The target is alpha-soluble NSF attachment protein from Thelohanellus kitauei.

Target sequence: MDCWAETYVFIYYYSRYQSQSKDYALFRKARKFERAHNFEDAANAFIEAAEYAATQKMPYFKAVARYQQAAKCFLRLKDSRAIICFQKSIDAFLKDYRYKQAIERLFVYGYLCQREFPDGVNGKEFYKKAEELSLKYKKTHSCVITKFDESEYDGNYEKALDDHQKFFVIIREHKVVKYTQKSFCRNCVEAFHKLSDHIFDPTRMKIYKQQRDKQ

Starting nanobody, numbered sequentially along the chain: QVQLVESGGGLVQAGGSLRLSCAVSGRTFSVYAVGWFRQAPGKEREFVAGIYWSGGISYVADSAKGRFTISRDNAKNSVYLQMDSLKPEDTALYYCAASDDSLFGFIEEPEEYDYWGQGTQVTVSS

In silico complex, binder last:
Amino acid sequence: MDCWAETYVFIYYYSRYQSQSKDYALFRKARKFERAHNFEDAANAFIEAAEYAATQKMPYFKAVARYQQAAKCFLRLKDSRAIICFQKSIDAFLKDYRYKQAIERLFVYGYLCQREFPDGVNGKEFYKKAEELSLKYKKTHSCVITKFDESEYDGNYEKALDDHQKFFVIIREHKVVKYTQKSFCRNCVEAFHKLSDHIFDPTRMKIYKQQRDKQ
Amino acid sequence: QVQLVESGGGLVQAGGSLRLSCAVSGRTFSVYAVGWFRQAPGKEREFVAGIYWSGGISYVADSAKGRFTISRDNAKNSVYLQMDSLKPEDTALYYCAASDDSLFGFIEEPEEYDYWGQGTQVTVSS
Repeated sequence: MDCWAETYVFIYYYSRYQSQSKDYALFRKARKFERAHNFEDAANAFIEAAEYAATQKMPYFKAVARYQQAAKCFLRLKDSRAIICFQKSIDAFLKDYRYKQAIERLFVYGYLCQREFPDGVNGKEFYKKAEELSLKYKKTHSCVITKFDESEYDGNYEKALDDHQKFFVIIREHKVVKYTQKSFCRNCVEAFHKLSDHIFDPTRMKIYKQQRDKQ
Repeated sequence: QVQLVESGGGLVQAGGSLRLSCAVSGRTFSVYAVGWFRQAPGKEREFVAGIYWSGGISYVADSAKGRFTISRDNAKNSVYLQMDSLKPEDTALYYCAASDDSLFGFIEEPEEYDYWGQGTQVTVSS
């Protein structure tokens, strides 16, 4: 009946509007704490936003983003609760069948945990899970960069840019070919992030721009 | 916080050009990367182009390679998407997005961006 259809549409629209308003409010709450450099309260607020996004079945990347933001806050505090946030980010990827992204992020999260918590114990579970999923989904890859050696890039910023762009080509290949057998490994992810850190160092960036402009 | 305002969208004929602008305000000193994404009706949001804030290093999606250029004007704290040789399939709502920390993944991943604009409509008629 037209009356019942109109009623269902109104209830659906109102419910969706309320969900989007609350999502926005939770995000703003978290950013307010973050701006105040209250990273513990910011992290907890980002978790609340992530869990709300998940329960409201928002696009997968909303919950992932909020869990990553919470983890960033905990990393600034050197707080191992970052690990729990990374685990929940992986759960959000897997729930949406984003296996390639989950594998890549498991290697990234393992590296970040190893870097930020130097005893290394907490990051190894991420590496183990990444390897298990890689085997399960028969992932292989052609490594463009297998090891980062800073001495290869000292005084040769152009080589660093070229190698980074080769990684971007590999990334694009994985995104365009949905069911590709190719994946990243721990060494590729580690080398990529070390190379990225090298390239995006403000001092090196500035020196390279000045040298290029003289030519 | 960081705020993003898109402008420059509109109606254009196939083969035409548009220049989208993303004005970045607030804590701009903390911005690490800016990306352009688009979403057509019934499709998932997709990466169009991205630029690292500090160095001007940029990447463009295959679907836009050779036709779209992303750039930054440091004086105006703005990021531009120059779109040339537009096709009807480029019709979409175009979003500007920004990250204020280093990326966990890659510049084309939407979960890497903390801030999103409201979007600007681009319509390409045949």

All structures and binding outcomes here are computed predictions, not measurements.

The first variant, D101G, F104E, G105S and Y115L, is predicted to bind far more weakly than the start, which remains the working design. Originally, binder Asp101 forms a salt bridge with target Lys72, and binder Phe104 lies against target Phe86, Tyr109 and Leu112. A carboxylate probably suits that largely hydrophobic patch poorly, though the variant cannot be reliably placed.

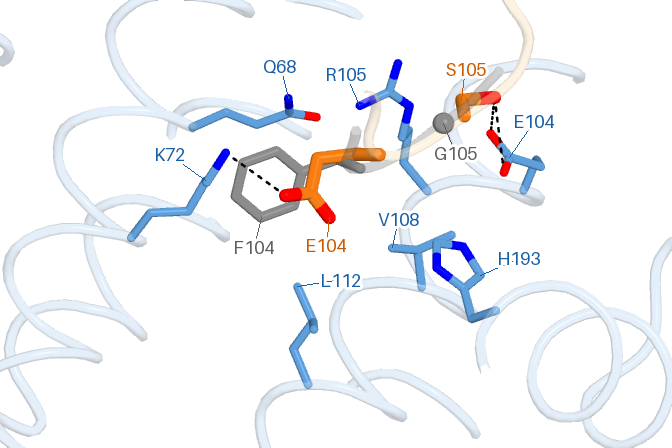
F104E and G105S near target Gln68, Lys72 and Leu112, with old side chains gray, new ones orange and target residues blue. Here and below, any dashes link polar atoms that lie close in one sampled model; some don't hold up in repeat predictions, and the text doesn't count them.

With S99D, D100E, F106L and E109D, the design comes out far behind in the prediction. The binder gives up a ring that met target Phe184 and Phe192, while the other three positions had little or no contact. The new placement is uncertain, leaving the cause open.

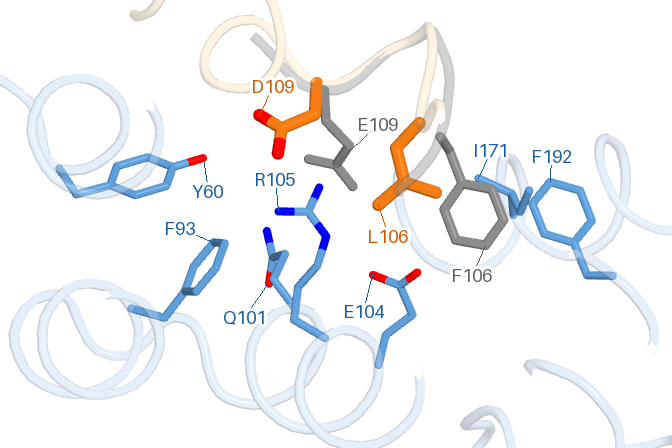
F106L and E109D laid onto the earlier pose, near target Gln101, Arg105 and Phe192.

Y59W, E111I and E112Y also give much weaker predicted binding, with no dependable pose. Both binder glutamates paired with target Arg105, and neither replacement carries a charge, so lost salt bridges are a plausible cost.

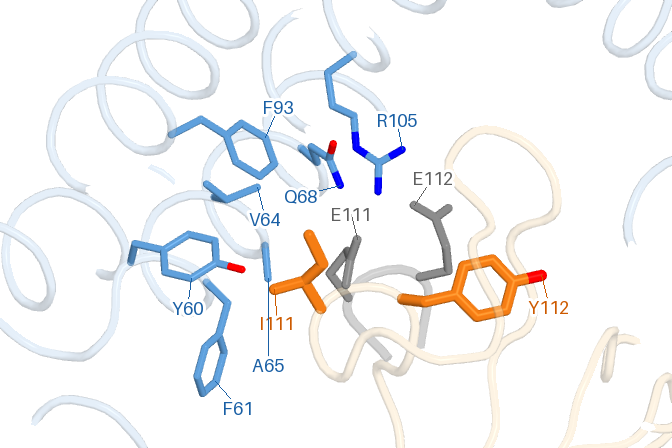
E111I and E112Y near target Phe61, Val64 and Arg105.

Combining Y32W, F104G and P110Y puts the variant far behind in the prediction. Its contacts are unresolved, but glycine cannot fill the space binder Phe104 occupied, and the larger rings may crowd target Phe200 and Phe61.

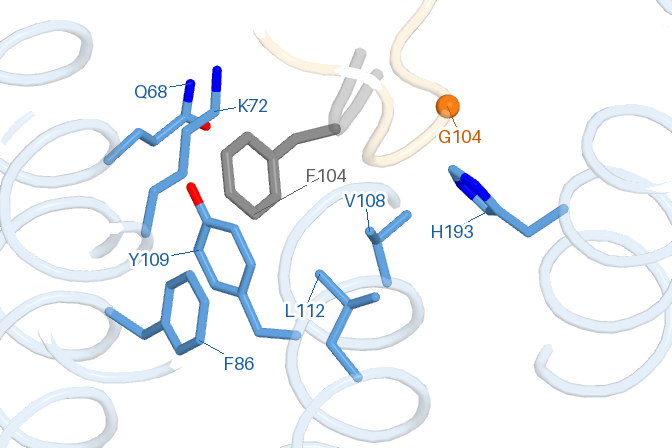
F104G laid onto the earlier pose, near target Phe86, Tyr109 and Leu112.

The variant F104V, P110I and E112D is predicted to bind more weakly, in an uncertain orientation. Valine may cover less of the hydrophobic patch than phenylalanine, and the shorter aspartate may struggle to reach target Arg105.

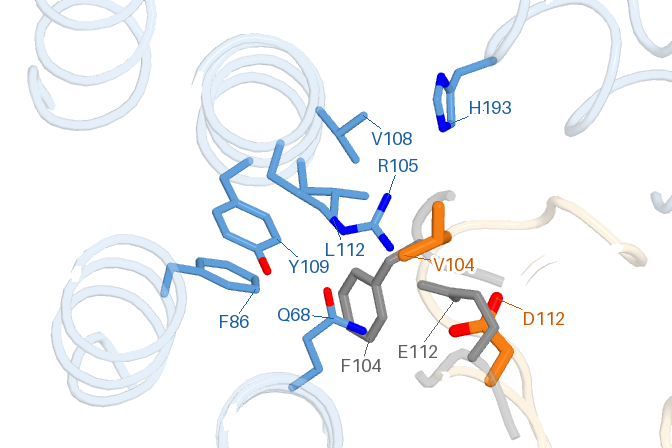
F104V and E112D near target Phe86, Arg105 and Leu112.

S54W, D101W and Y115G come out behind in the prediction. The changes remove side chains that formed a salt bridge with target Lys72 and a hydrogen bond with target Arg31. Without a settled pose, it is unclear whether the tryptophans offer anything in return.

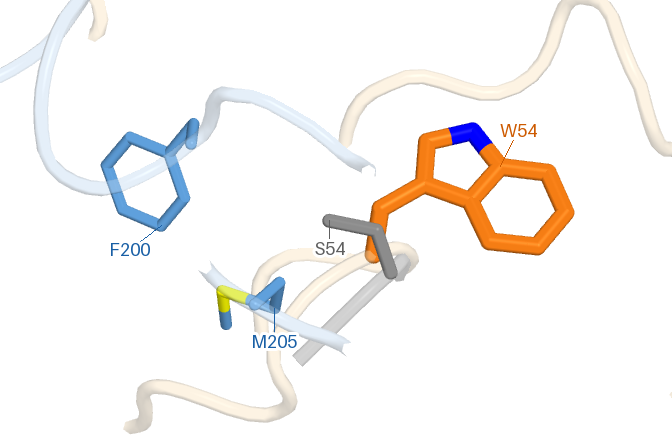
S54W laid onto the earlier pose, beside target Phe200 and Met205.

For Y52R, S54R, S99K and E112K, predicted binding is far weaker. No clear arrangement emerges, but every change adds positive charge, and one reverses a partner of target Arg105, which suggests repulsion.

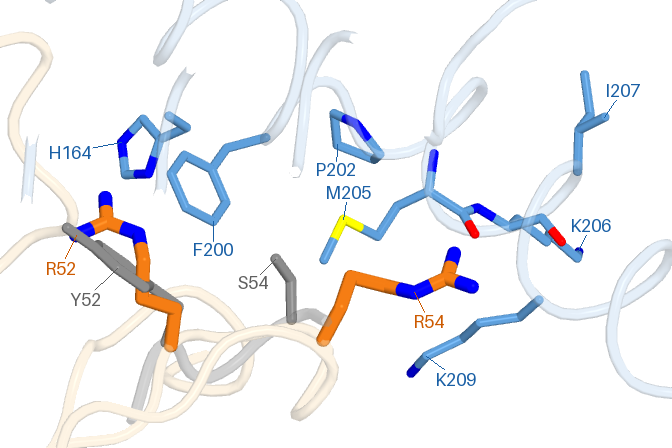
S54R and Y52R laid onto the earlier pose, near target Phe200, Lys206 and Lys209.

Y52T, S54Y and F104Y leave the design behind in the prediction, its position in doubt. Threonine removes the ring that rested on target Phe200, and a hydroxyl at binder position 104 may be costly to bury.

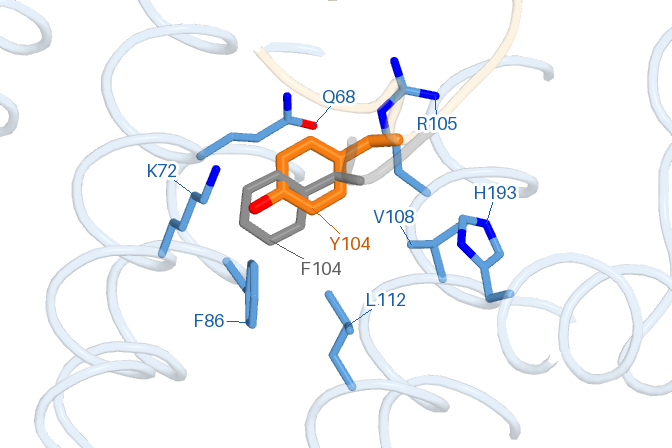
F104Y near target Phe86, Leu112 and His193.

The variant G55S, Y59V and E109W is predicted to bind more tightly and becomes the working design. Where binder Glu109 only grazed target Gln101 and Arg105, tryptophan lies against target Arg105 and Val108. Its broad ring can cover both an arginine and a nonpolar neighbor, which may explain the gain. However, the pose also shifts, and Y59V trades contact with target His164 for target Arg172, so no single change can be credited. Binder Ser55 merely brushes target Arg212.

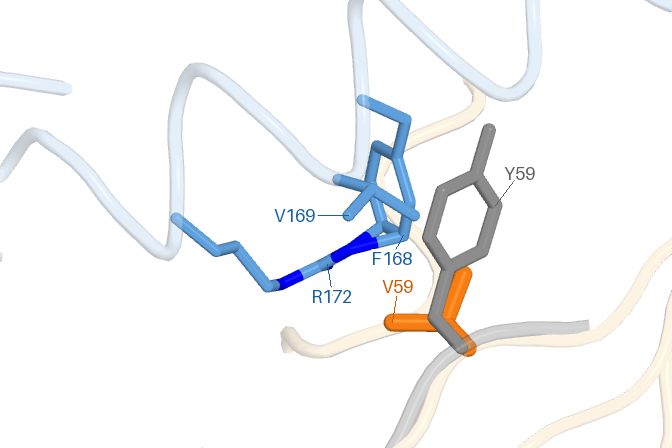
Y59V near target Phe168 and Arg172, with the old binder laid onto the new pose.

Adding Y32L, S55H and W109M weakens predicted binding. As the pose shifts, binder His55 gains contact with target Leu161, but binder Leu32 only skims target Phe200, and binder Met109 leaves target Arg105 and Val108. The lost aromatic packing seems to outweigh the gains.

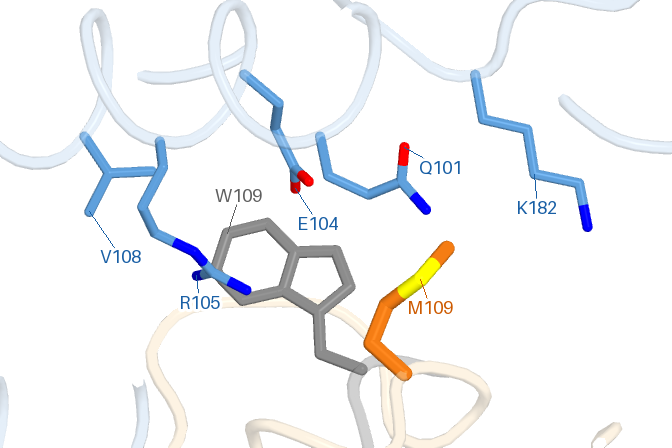
W109M near target Gln101, Arg105 and Val108.

D101E, E111I and D114F fall far behind the working design in the prediction. The three binder acids paired with target Lys72, Arg105 and Arg31, respectively. The new contacts cannot be trusted, but making two of those acids hydrophobic probably leaves target charges less well matched.

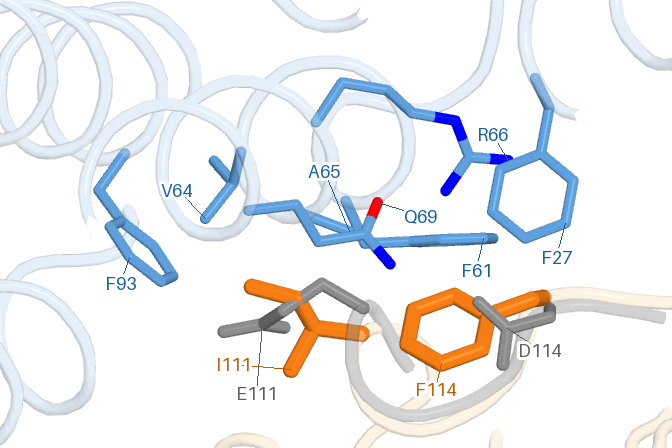
E111I and D114F near target Phe27, Phe61 and Arg66.

With V59Y, S102P and I107N, the nanobody is predicted to bind far more weakly. It adopts a different pose, in which binder Pro102 meets target Phe200 but binder positions 59 and 107 both lose their hold on target Phe168. Restoring the tyrosine does not restore its original contacts.

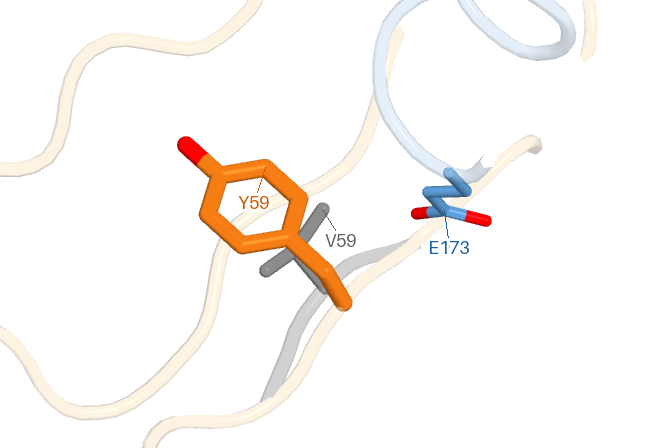
V59Y near target Glu173, with the old binder laid onto the new pose.

Predicted binding after I107L, E108V and W109E is much weaker. Binder positions 107 and 108 both let go of target Phe168. Binder Glu109 forms salt bridges with target Arg105 and Arg172, but sits near the like charge of target Glu104. The new ion pairs apparently cannot make up for the lost packing.

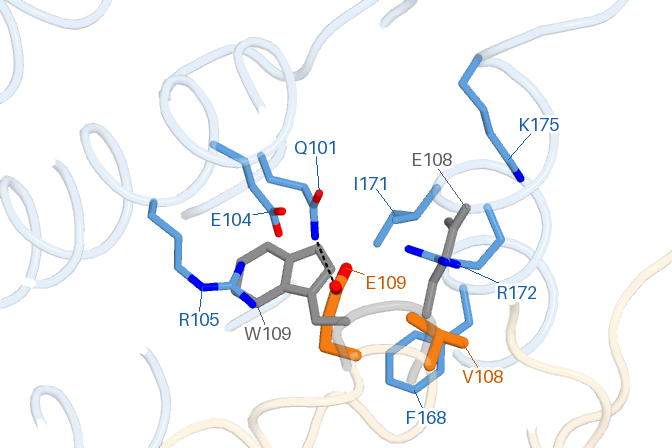
W109E and E108V near target Glu104, Arg105, Phe168 and Arg172.

S58T, F106L, E108L and P110E come out ahead in the prediction, and all are carried into the working design. In a shifted pose, binder Leu106 and Leu108 sit against target Gln165 instead of Phe168, and position 108 adds a backbone hydrogen bond to that glutamine. Binder Glu110 keeps proline's contact with target Phe61 and gains a hydrogen bond to target Tyr60, while binder Thr58 makes no lasting contact. The added hydrogen bonds may underlie the improvement.

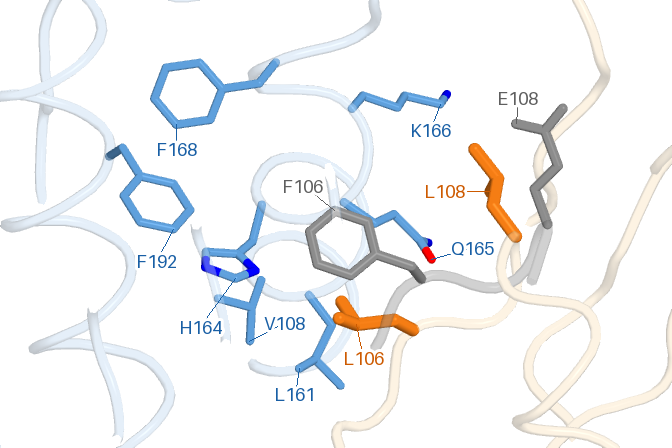
F106L and E108L near target Gln165, Phe168 and Phe192.

Y32H, I57T and L106F tighten predicted binding, giving a new working design. Binder Phe106 keeps leucine's contact with target Gln165 and extends to target Leu161, His164, Ile199 and Phe200, a largely nonpolar surface that plausibly suits a ring. Binder His32 hydrogen-bonds to target Arg212, which tyrosine simply leaned on, and meets target Tyr208. Binder Thr57 gives target Glu158 a hydrogen bond that the isoleucine side chain could not. Any of the three may contribute.

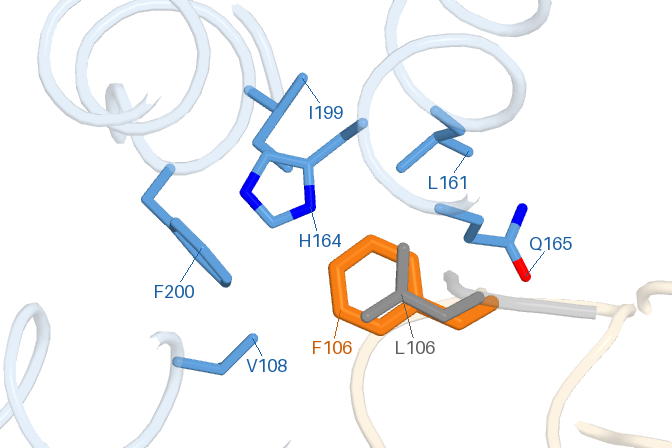
L106F among target Leu161, His164, Gln165, Ile199 and Phe200.

The variant S54Q, S102E, F104L and W109D lands far behind in the prediction and is dropped. Binder Ser54 and Ser102 had hydrogen-bonded to the target's Arg212 backbone and Gln69, respectively, while the two rings covered target Leu112, Phe200, Arg105 and Val108. Losing that aromatic surface is a likely cost, though there is no reliable pose to confirm it.

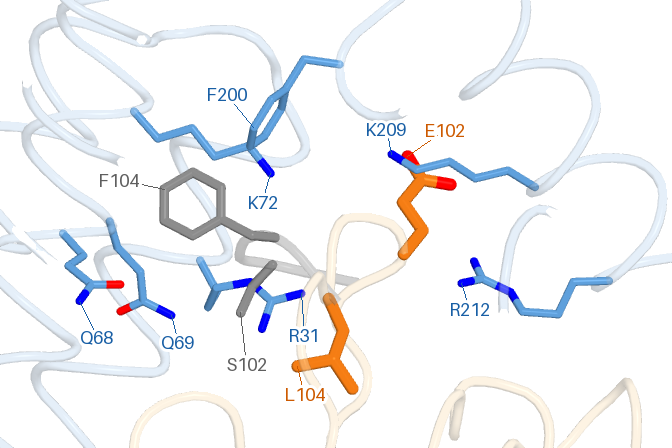
S102E and F104L laid onto the earlier pose, near target Gln69, Lys72 and Phe200.

The best design overall is the working design reached with Y32H, I57T and L106F. It is predicted to bind far more tightly than the start, through a confidently modelled interface. Its net changes are Y32H, G55S, I57T, S58T, Y59V, E108L, E109W and P110E.

Final sequence: QVQLVESGGGLVQAGGSLRLSCAVSGRTFSVHAVGWFRQAPGKEREFVAGIYWSSGTTVVADSAKGRFTISRDNAKNSVYLQMDSLKPEDTALYYCAASDDSLFGFILWEEEYDYWGQGTQVTVSS

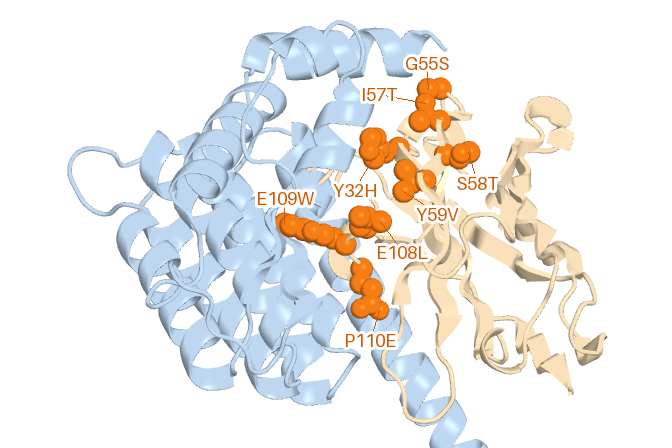
The whole final complex, with the target pale blue, the binder pale orange and side chains that differ from the start as orange spheres.

Against this target, the predictions favor a CDR3 loop that combines aromatic packing with well-placed acids, although every change was tested alongside others. Binder Phe104 and Phe106 cover nonpolar surface around target Leu112, Leu161 and Phe200, and binder Trp109 lies over target Arg105 and Val108. Binder Asp100, Asp101, Glu111 and Asp114 pair with target Arg31, Arg212, Arg105 and Arg66, respectively. Around this core, the predictions favor hydrogen-bonding side chains: binder His32 and Ser54 at target Arg212, binder Ser55 and Thr57 at target Glu158, and binder Glu110 at target Tyr60.

They disfavor combinations that replace binder Phe104 or Trp109, strip away the acids facing target arginines, or add several positive charges. Negative charge is no general remedy, since every variant that introduces an acid at binder position 104 or 109 is predicted to bind far more weakly.